# An antibody Fv against a Pseudomonas DUF2190 protein

A lone tyrosine stood out at this site, the only aromatic residue on a surface rich in glycine and alanine. It belonged to the target, a DUF2190 domain-containing protein from Pseudomonas. All structures and binding changes described here were computed predictions, not observations.

Target sequence: MATNYVSTGETTTLPAPTGGSVAGSPQVINDLAVMPLQSGSKGTLIVYRTGGNWSVPADAALKAGMKASVKAGALVLAGTADSAPYGKLLTDSVGGYAEVLIVQ

Starting Fv: VH: EVQLVESGGGLVQPGGSLRLSCAASGFTISYYFIHWVRQAPGKGLEWVASIFEGVDYTYYADSVKGRFTISADTSKNTAYLQMNSLRAEDTAVYYCARPNSRPRFEYWGQGTLVTVSS VL: DIQMTQSPSSLSASVGDRVTITCRASQSIGNYLAWYQQKPGKAPKLLIYSASSLQSGVPSRFSGSRSGTDFTLTISSLQPEDFATYYCQQVYGNPLTFGQGTKVEIK

Here is the predicted structure of the unmutated complex.
């Protein structure tokens, strides 16, 4: 029997990285794709979601089912310079917004 | 408190130019799309343009493409709409607006009137 | 482009009346619809999002519903402050489009 269970991992509490965190703005901490639930400067303990479907700013070329990276608080096309993998779209980008499923 | 304040409207002749400003307070504009929505006198609402400054995403309605340019200056926390080659049909109150998520506009400025006439 | 058709264009009603405004989409848009209230000389105010969800601070006498491509804004008991123009907006596809508006006037 596995006896090393801790939690579902759906949330985690971490100190905010350099540059801080903004509630509702998609972010990657090291390689962990997250959604901050609060805002705070570097070192502030923030609760992050590690999954879920979120409405976020997104490149107009992104379509439902596509993988996407994040840069500067927005979804960008996978492979964009200075971006990190984040998840997959559940909707097309409309009016600059799309629903994204965080996928680790 | 989230606030948006438009300025720069006025009277201009056809073919002329104006630059509208949308000064934001209570939030940092680089984390949100900022939209311009206009309303001709006695008429309905029309989406005009959108910007997400952080990655320089800009979008325009077909009616204004090539004539209007949306931009932002994060140091002043302000978005701009440069309107060139103005036409009588551009006469409207211009609002800036900000959503929290999908572009249902939770926050609006008071509007600024642009009148294009001879 | 997705066209949003509101009806009626205007209506007259008395305080206490039940008021119903309809918005029809030219194609299926799911629940991706918002309703706004606008008073003369003021910016629009968001009332309803996702077809039926009440925006924070909006009185419970406002409600929204969907049947297929038909969307309804209902004011259960009209108040003096509700005399205004109402707009629907689809947020399903680009470009974003609004209905032409419904003016609610005092009888």
């Amino acid at each position: 029997m596995a006896t090393n269970y801790v939690s579902t991992g759906e949330t985690t509490t971490l100190p905010a990285p350099t540059g801080g965190s903004v509630a509702g703005s998609p972010q990657v901490i090291n390689d962990l794709a997250v959604m901050p639930l609060q805002s705070g400067s570097k070192g502030t303990l923030i609760v992050y979601r590690t999954g879920g479907n979120w409405s976020v700013p997104a490149d107009a070329a992104l379509k439902a089912g596509m993988k996407a990276s994040v840069k500067a608080g927005a979804l960008v096309l996978a492979g964009t310079a200075d971006s990190a993998p984040y998840g997959k779209l559940l909707t097309d980008s409309v009016g600059g917004y799309a629903e994204v499923l965080i996928v680790q | 408190e989230v606030q948006l304040v438009e300025s720069g409207g006025g009277l201009v002749q056809p073919g002329g130019s104006l630059r509208l400003s949308c000064a934001a307070s209570g939030f940092t504009i680089s984390y949100y799309f900022i939209h311009w929505v206009r309303q001709a006198p006695g008429k309905g609402l029309e989406w005009v343009a959108s910007i997400f400054e952080g990655v320089d995403y800009t979008y325009y309605a077909d009616s204004v493409k090539g004539r209007f340019t949306i931009s932002a200056d994060t140091s002043k926390n302000t978005a701009y709409l440069q309107m060139n080659s103005l036409r009588a049909e551009d006469t409207a109150v211009y609002y800036c607006a900000r959503p929290n998520s999908r572009p249902r506009f939770e926050y609006w400025g008071q509007g600024t009137l642009v009148t294009v006439s001879s | 482009d997705i066209q949003m058709t509101q009806s009626p264009s205007s209506l007259s009603a008395s305080v206490g009346d039940r008021v119903t405004i309809t918005c029809r989409a030219s194609q299926s848009i799911g629940n991706y619809l918002a309703w706004y209230q606008q008073k003369p000389g003021k910016a629009p105010k968001l009332l309803i999002y996702s077809a039926s969800s009440l925006q924070s601070g909006v009185p419970s006498r406002f409600s929204g519903s969907r049947s297929g491509t038909d969307f309804t804004l209902t004011i259960s008991s009209l108040q003096p402050e509700d005399f205004a123009t109402y707009y629907c907006q689809q947020v399903y596809g680009n470009p974003l489009t609004f209905g032409q508006g419904t003016k609610v006037e005092i009888k």

Binder residues are marked HC (heavy chain) or LC (light chain), and unmarked residues are the target's. Numbering is sequential along each chain. Each design was compared with the parent sequence, the best found up to that point.

## The third CDR loops and the Gly95 region

The LC V91L, LC N94R design, altered in CDR-L3, was predicted to bind less tightly than the parent sequence. LC Asn94 had hydrogen-bonded to the backbone of Ser93 and Gly95 and rested against Val94, whereas arginine only grazed the surface. Position LC 91 stayed peripheral. A short amide probably suited this exposed backbone better than a long, charged chain.

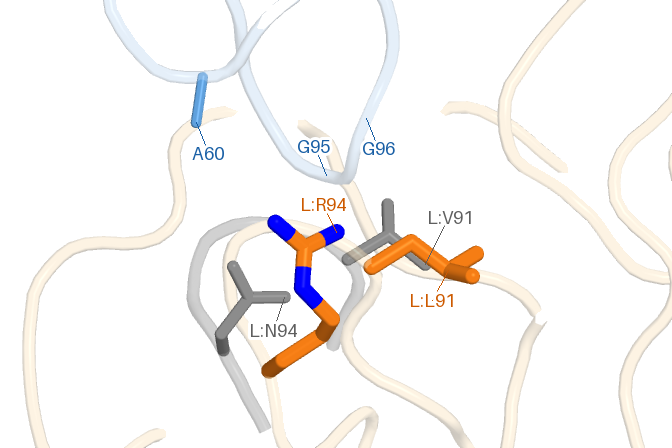
LC N94R and LC V91L near Ala60, Gly95 and Gly96, with the old binder laid onto the new pose; old side chains are gray, new ones orange and target residues blue. Throughout, dashed lines are the polar contacts of just the one model drawn; a bond that most other predictions lack is treated as absent in the text.

The effect of HC R102K (CDR-H3) with LC V91M was a large drop in predicted binding. No reliable pose emerged. HC Arg102 had only brushed Ser55, Tyr97 and Glu99, and LC Val91 had skimmed Val94, so the contacts did not explain the loss.

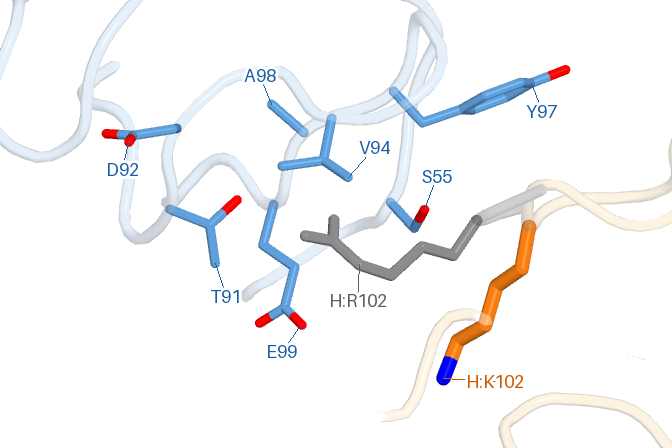
HC R102K with target residues including Ser55, Tyr97 and Glu99.

With HC S30D and HC Y32P in CDR-H1, LC Y32N in CDR-L1 and LC G93S in CDR-L3, modelled binding was greatly diminished. The original residues had lain at the fringe, and the variant could not be placed with confidence. Proline may have distorted CDR-H1, but no mutation was tested alone.

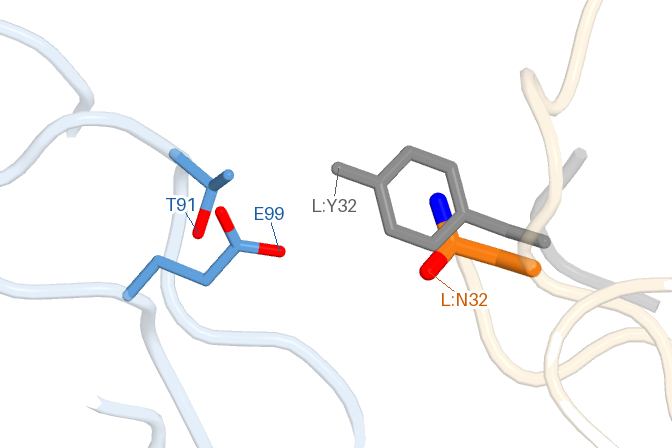
LC Y32N near Thr91 and Glu99, with the variant laid onto the earlier design's pose.

The HC S101R, HC P103M form performed far worse than the parent sequence in the prediction, with no dependable pose. In CDR-H3, HC Pro103 had lain against Gly95 and Tyr97, and HC Ser101 had brushed Ser55 and Tyr97. Long, flexible replacements may have crowded this surface or loosened the loop.

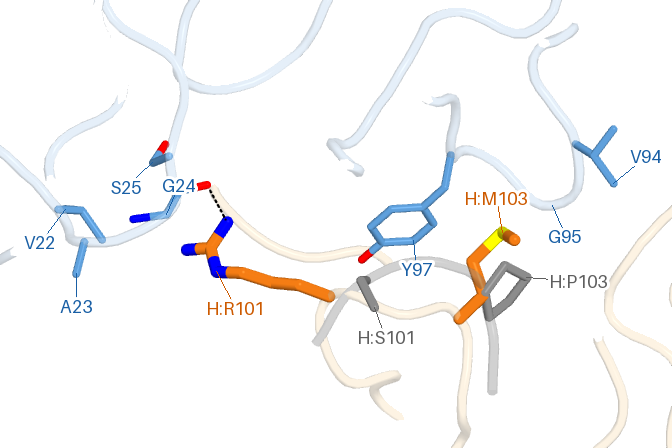
HC S101R and HC P103M with Val22 to Ser25, Val94, Gly95 and Tyr97.

## The heavy-chain face around Pro57 and Ala74

The predicted affinity of the HC H35T (CDR-H1), HC V55Y (CDR-H2) design came out far behind. HC Val55 had leaned on Lys71, while HC His35 had just reached Gly95. Tyrosine may have been too bulky beside Lys71, though the unresolved pose left this uncertain.

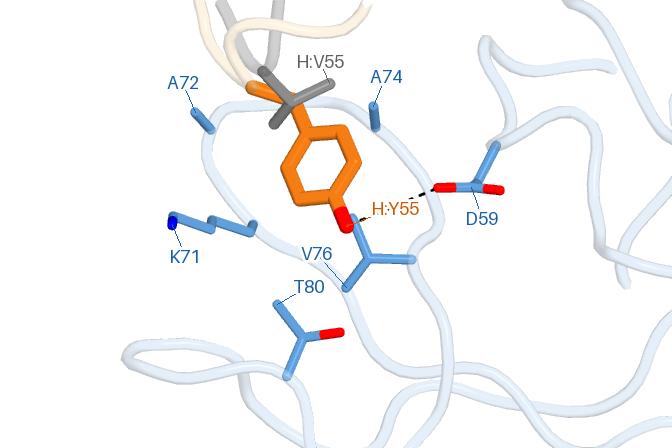
HC V55Y with target residues including Lys71, Ala74 and Val76.

A design combining HC S30A, HC F33Y, HC P99R and HC S101D was predicted to bind far less tightly, and its placement was unreliable. HC Phe33 of CDR-H1 had covered Pro57, Gly96 and Tyr97, and HC Pro99 of CDR-H3 had also met Tyr97. New charges near that ring may have been costly, but the individual effects could not be separated.

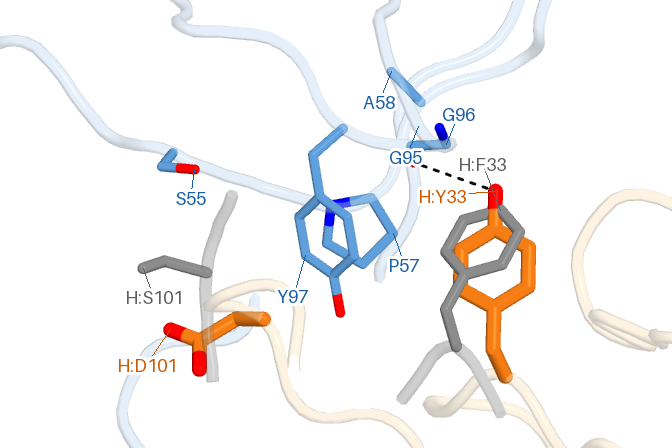
HC F33Y and HC S101D with Ser55, Pro57, Ala58 and Gly95 to Tyr97.

The effect of HC F52Y (CDR-H2) with HC S101H was an improvement in predicted binding. HC Tyr52 kept the phenylalanine's contact with Pro57 and Ala74 and added hydrogen bonds to the backbone of Ala72 and Gly73. HC His101 settled against Tyr97 and formed a backbone hydrogen bond with Ser55, although HC Pro103 drew away from Tyr97. Both rings plausibly helped by pairing surface coverage with polar contact, and both were carried forward.

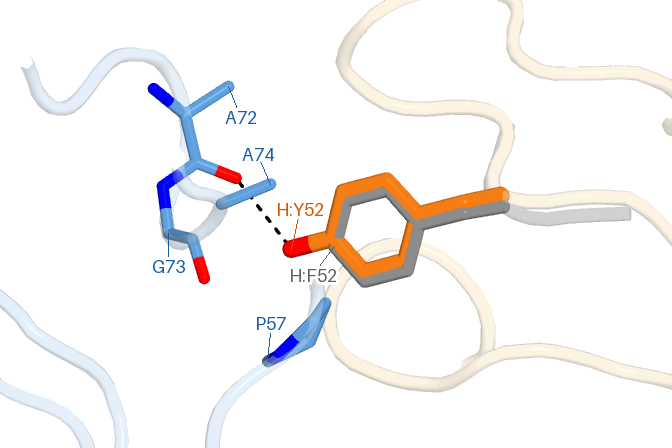
HC F52Y with Pro57, Ala72, Gly73 and Ala74.

With HC V55A and HC Y57F, both in CDR-H2, modelled binding was enhanced. Alanine largely withdrew from Lys71. HC Phe57 gave up the tyrosine's hydrogen bonds to Asp59 and the Leu75 backbone, but stayed on Ala58 and Asp59 and gained Ala74 and Val76. The plain ring, perhaps aided by its smaller neighbour, seemed better suited to this nonpolar patch. This design became the parent sequence.

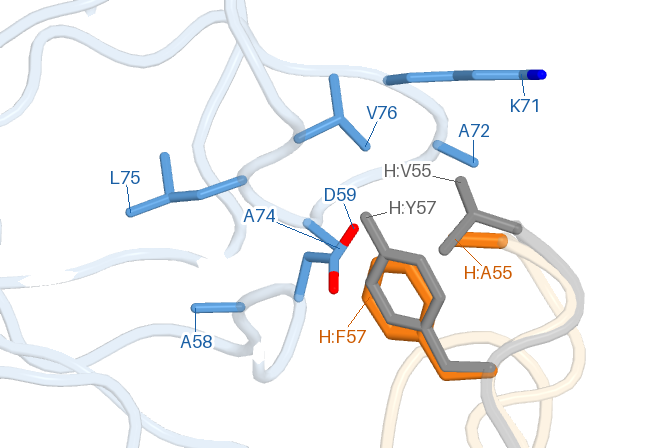
HC Y57F and HC V55A with Ala58, Asp59, Lys71 and Ala74 to Val76.

The HC S30G, LC L96W form was predicted to perform worse than the parent sequence. The glycine only grazed Ala72, and the CDR-L3 tryptophan lay on Gly95 as leucine had. Elsewhere, HC Phe33 lost Pro57 and its backbone hydrogen bond with Tyr97, and HC Tyr59 lost its bond to Ala60. These losses apparently outweighed the gains, which included a salt bridge from HC Asp56 to Lys71.

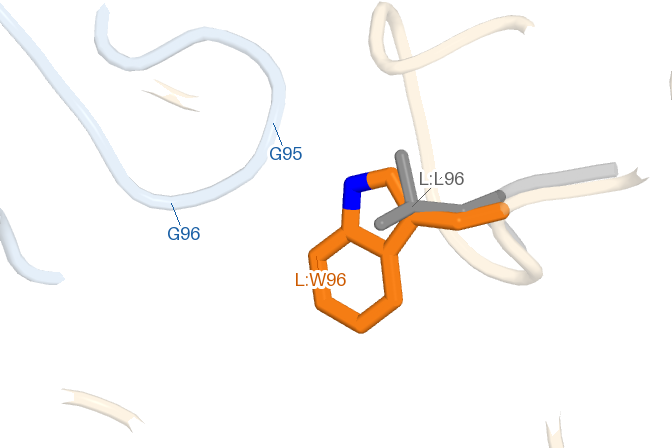
LC L96W near Gly95 and Gly96, with the old binder laid onto the new pose.

The computed affinity of the HC Y52I, HC P103L design came out far behind, without a trustworthy pose. Isoleucine offered neither the flat ring that had covered Pro57 and Ala74 nor a hydroxyl for the nearby backbone. Replacing HC Pro103, by then only lightly engaged, may also have reshaped CDR-H3.

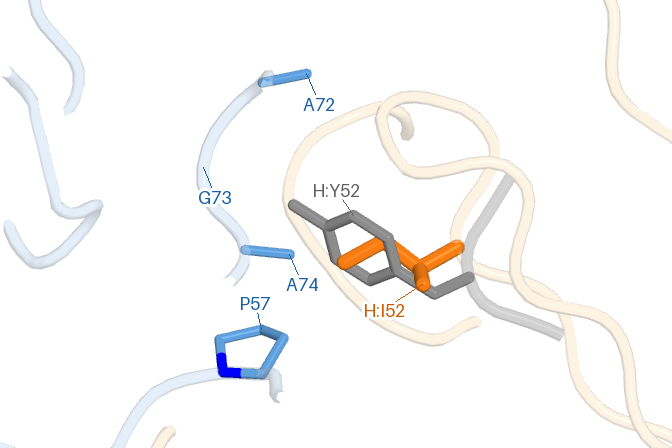
HC Y52I with Pro57, Ala72, Gly73 and Ala74.

The design carrying HC F57A, HC R102T, LC V91L and LC L96S was predicted to bind far less tightly and found no convincing orientation. It shortened the side chains that had met the Ala58 to Val76 patch (HC Phe57), Ser55 (HC Arg102) and Gly95 (LC Leu96). Their combined loss of surface was a likely cause.

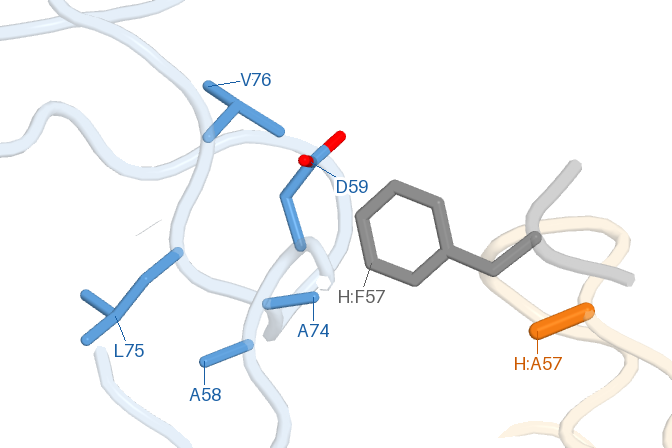
HC F57A with Ala58, Asp59, Ala74, Leu75 and Val76.

## CDR-H1 and its neighbours, from Gly96 to Ala23

The joint effect of HC F33Y, HC R104Y, LC G93T and LC L96W was improved predicted binding, and all were carried forward. HC Tyr33 still covered Pro57, Gly96 and Tyr97, but now hydrogen-bonded to the Gly96 backbone in place of the earlier bond with Tyr97. LC Trp96 lay on Gly95, LC Thr93 skimmed the same loop, and HC Tyr104 in CDR-H3 made no lasting contact. HC His101 gained Ala23 and a hydrogen bond to its backbone, and HC Tyr31 gained Ala72, while contacts with Val76 and Ala60 lapsed. HC F33Y and LC L96W had each appeared in a poorer design, so their value probably depended on the surrounding residues.

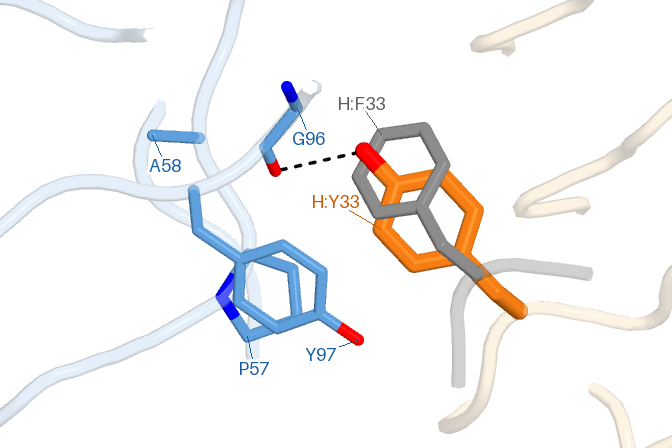
HC F33Y with Pro57, Ala58, Gly96 and Tyr97.

With HC Y32R, HC Y33F, HC A55I and LC W96E, modelled binding was sharply diminished. HC Phe33 lost Pro57 and the Gly96 hydrogen bond, and LC Glu96 scarcely reached Gly95. HC Arg32 stayed marginal. HC Ile55 gained Ala72, but HC Phe57 left Ala74 and HC His101 left Ala23. Glutamate seemed a poor substitute for a broad ring over an uncharged glycine loop.

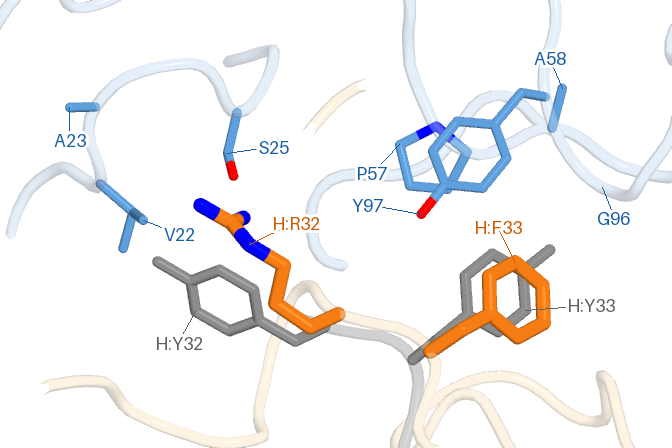
HC Y33F and HC Y32R with Val22, Ala23, Ser25, Pro57, Gly96 and Tyr97.

The HC Y52L, HC P99I, LC Y92F, LC W96E form performed far worse in the prediction. HC Leu52 kept Pro57 but lost Ala74 and the Ala72 hydrogen bond. In CDR-L3, LC Phe92 loosened from Val94 and LC Glu96 from Gly95. Closer contact between HC Ile99 and Tyr97 evidently did not compensate. As with isoleucine, an aliphatic residue at HC 52 appeared unable to replace the ring.

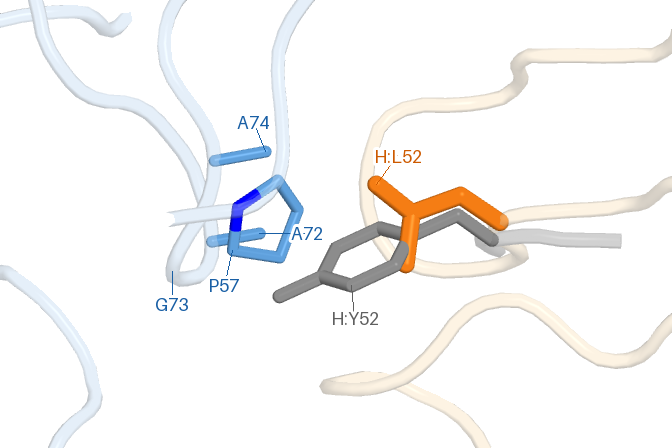
HC Y52L with Pro57, Ala72, Gly73 and Ala74.

The predicted affinity of the HC S30G, LC Q55Y design came out about even, and the parent sequence was retained. Glycine brushed Ala72 as serine had, and LC 55 in CDR-L2 stayed clear of the target. This hinted that HC S30G had not driven the earlier decline alongside LC L96W, although the background differed.

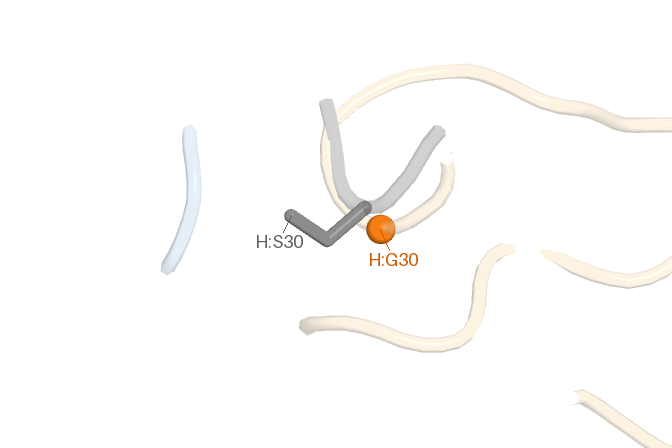
HC S30G, with no target residue close enough to be drawn.

The HC Y31R, HC F57Y design was predicted to bind far less tightly than the parent sequence. HC Arg31 kept Ala72, reached Val22 and hydrogen-bonded to Ser25, yet HC His101 lost Ala23. HC Tyr57 held only Asp59, giving up Ala58 and Ala74. This fitted a preference for phenylalanine on that patch, though the arginine may have shared the blame.

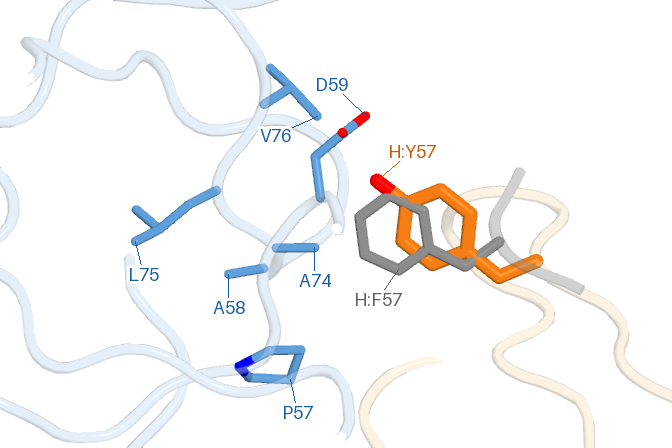
HC F57Y with Pro57 to Asp59 and Ala74 to Val76.

The effect of HC Y31T with HC Y32L was reduced predicted binding. Threonine kept contact with Ala72, while leucine lost the tyrosine's faint touch on Val22. HC His101 parted from Ala23 and Gly24, despite gains elsewhere at Val76, Ala60 and Val94. The CDR-H1 tyrosines may therefore have helped to position CDR-H3.

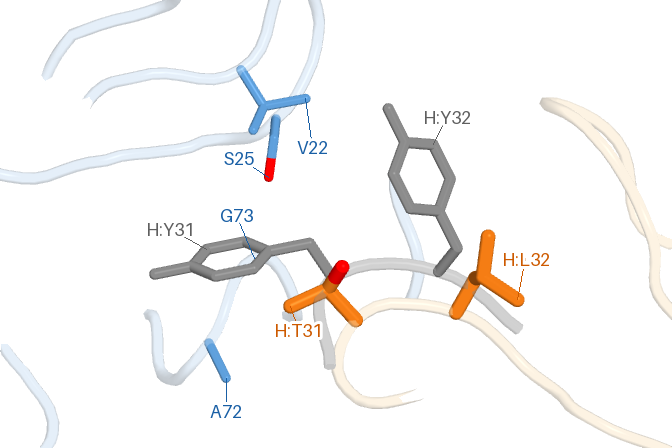
HC Y31T and HC Y32L with Val22, Ser25, Ala72 and Gly73.

## The assembled interface

The best design carried HC F33Y, HC F52Y, HC V55A, HC Y57F, HC S101H, HC R104Y, LC G93T and LC L96W. It was predicted to bind far better than the starting Fv, with a confidently modelled interface.

Final Fv: VH: EVQLVESGGGLVQPGGSLRLSCAASGFTISYYYIHWVRQAPGKGLEWVASIYEGADFTYYADSVKGRFTISADTSKNTAYLQMNSLRAEDTAVYYCARPNHRPYFEYWGQGTLVTVSS VL: DIQMTQSPSSLSASVGDRVTITCRASQSIGNYLAWYQQKPGKAPKLLIYSASSLQSGVPSRFSGSRSGTDFTLTISSLQPEDFATYYCQQVYTNPWTFGQGTKVEIK

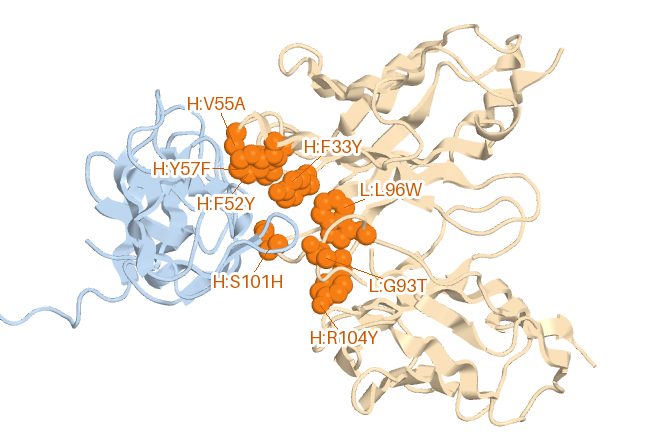
The whole final complex, with the target pale blue, the binder pale orange and side chains that differ from the start as orange spheres.

The predictions favored rings laid over the target's small residues, with uncharged polar groups meeting exposed backbone. Tyrosine suited HC 33, across Pro57, Gly96 and Tyr97, and HC 52, against Pro57, Ala74 and the Ala72 backbone. Phenylalanine suited HC 57, over Ala58, Asp59 and Ala74, with a small neighbour at HC 55. HC His101 met Ala23 and Gly24, HC Pro103 met Tyr97, and HC Tyr31 met Ala72. LC Tyr92 and LC Trp96 covered Val94 and Gly95, the tryptophan being favored only in combination.

Because mutations came in groups, the cautions were also inferences. The predictions disfavored aliphatic residues at HC 52, bulk at HC 55, and replacing the CDR-H1 tyrosines or CDR-H3 prolines. They also went against new charges near Tyr97 and the glycine loop, and against extra contacts at the rim that came at the expense of the central rings.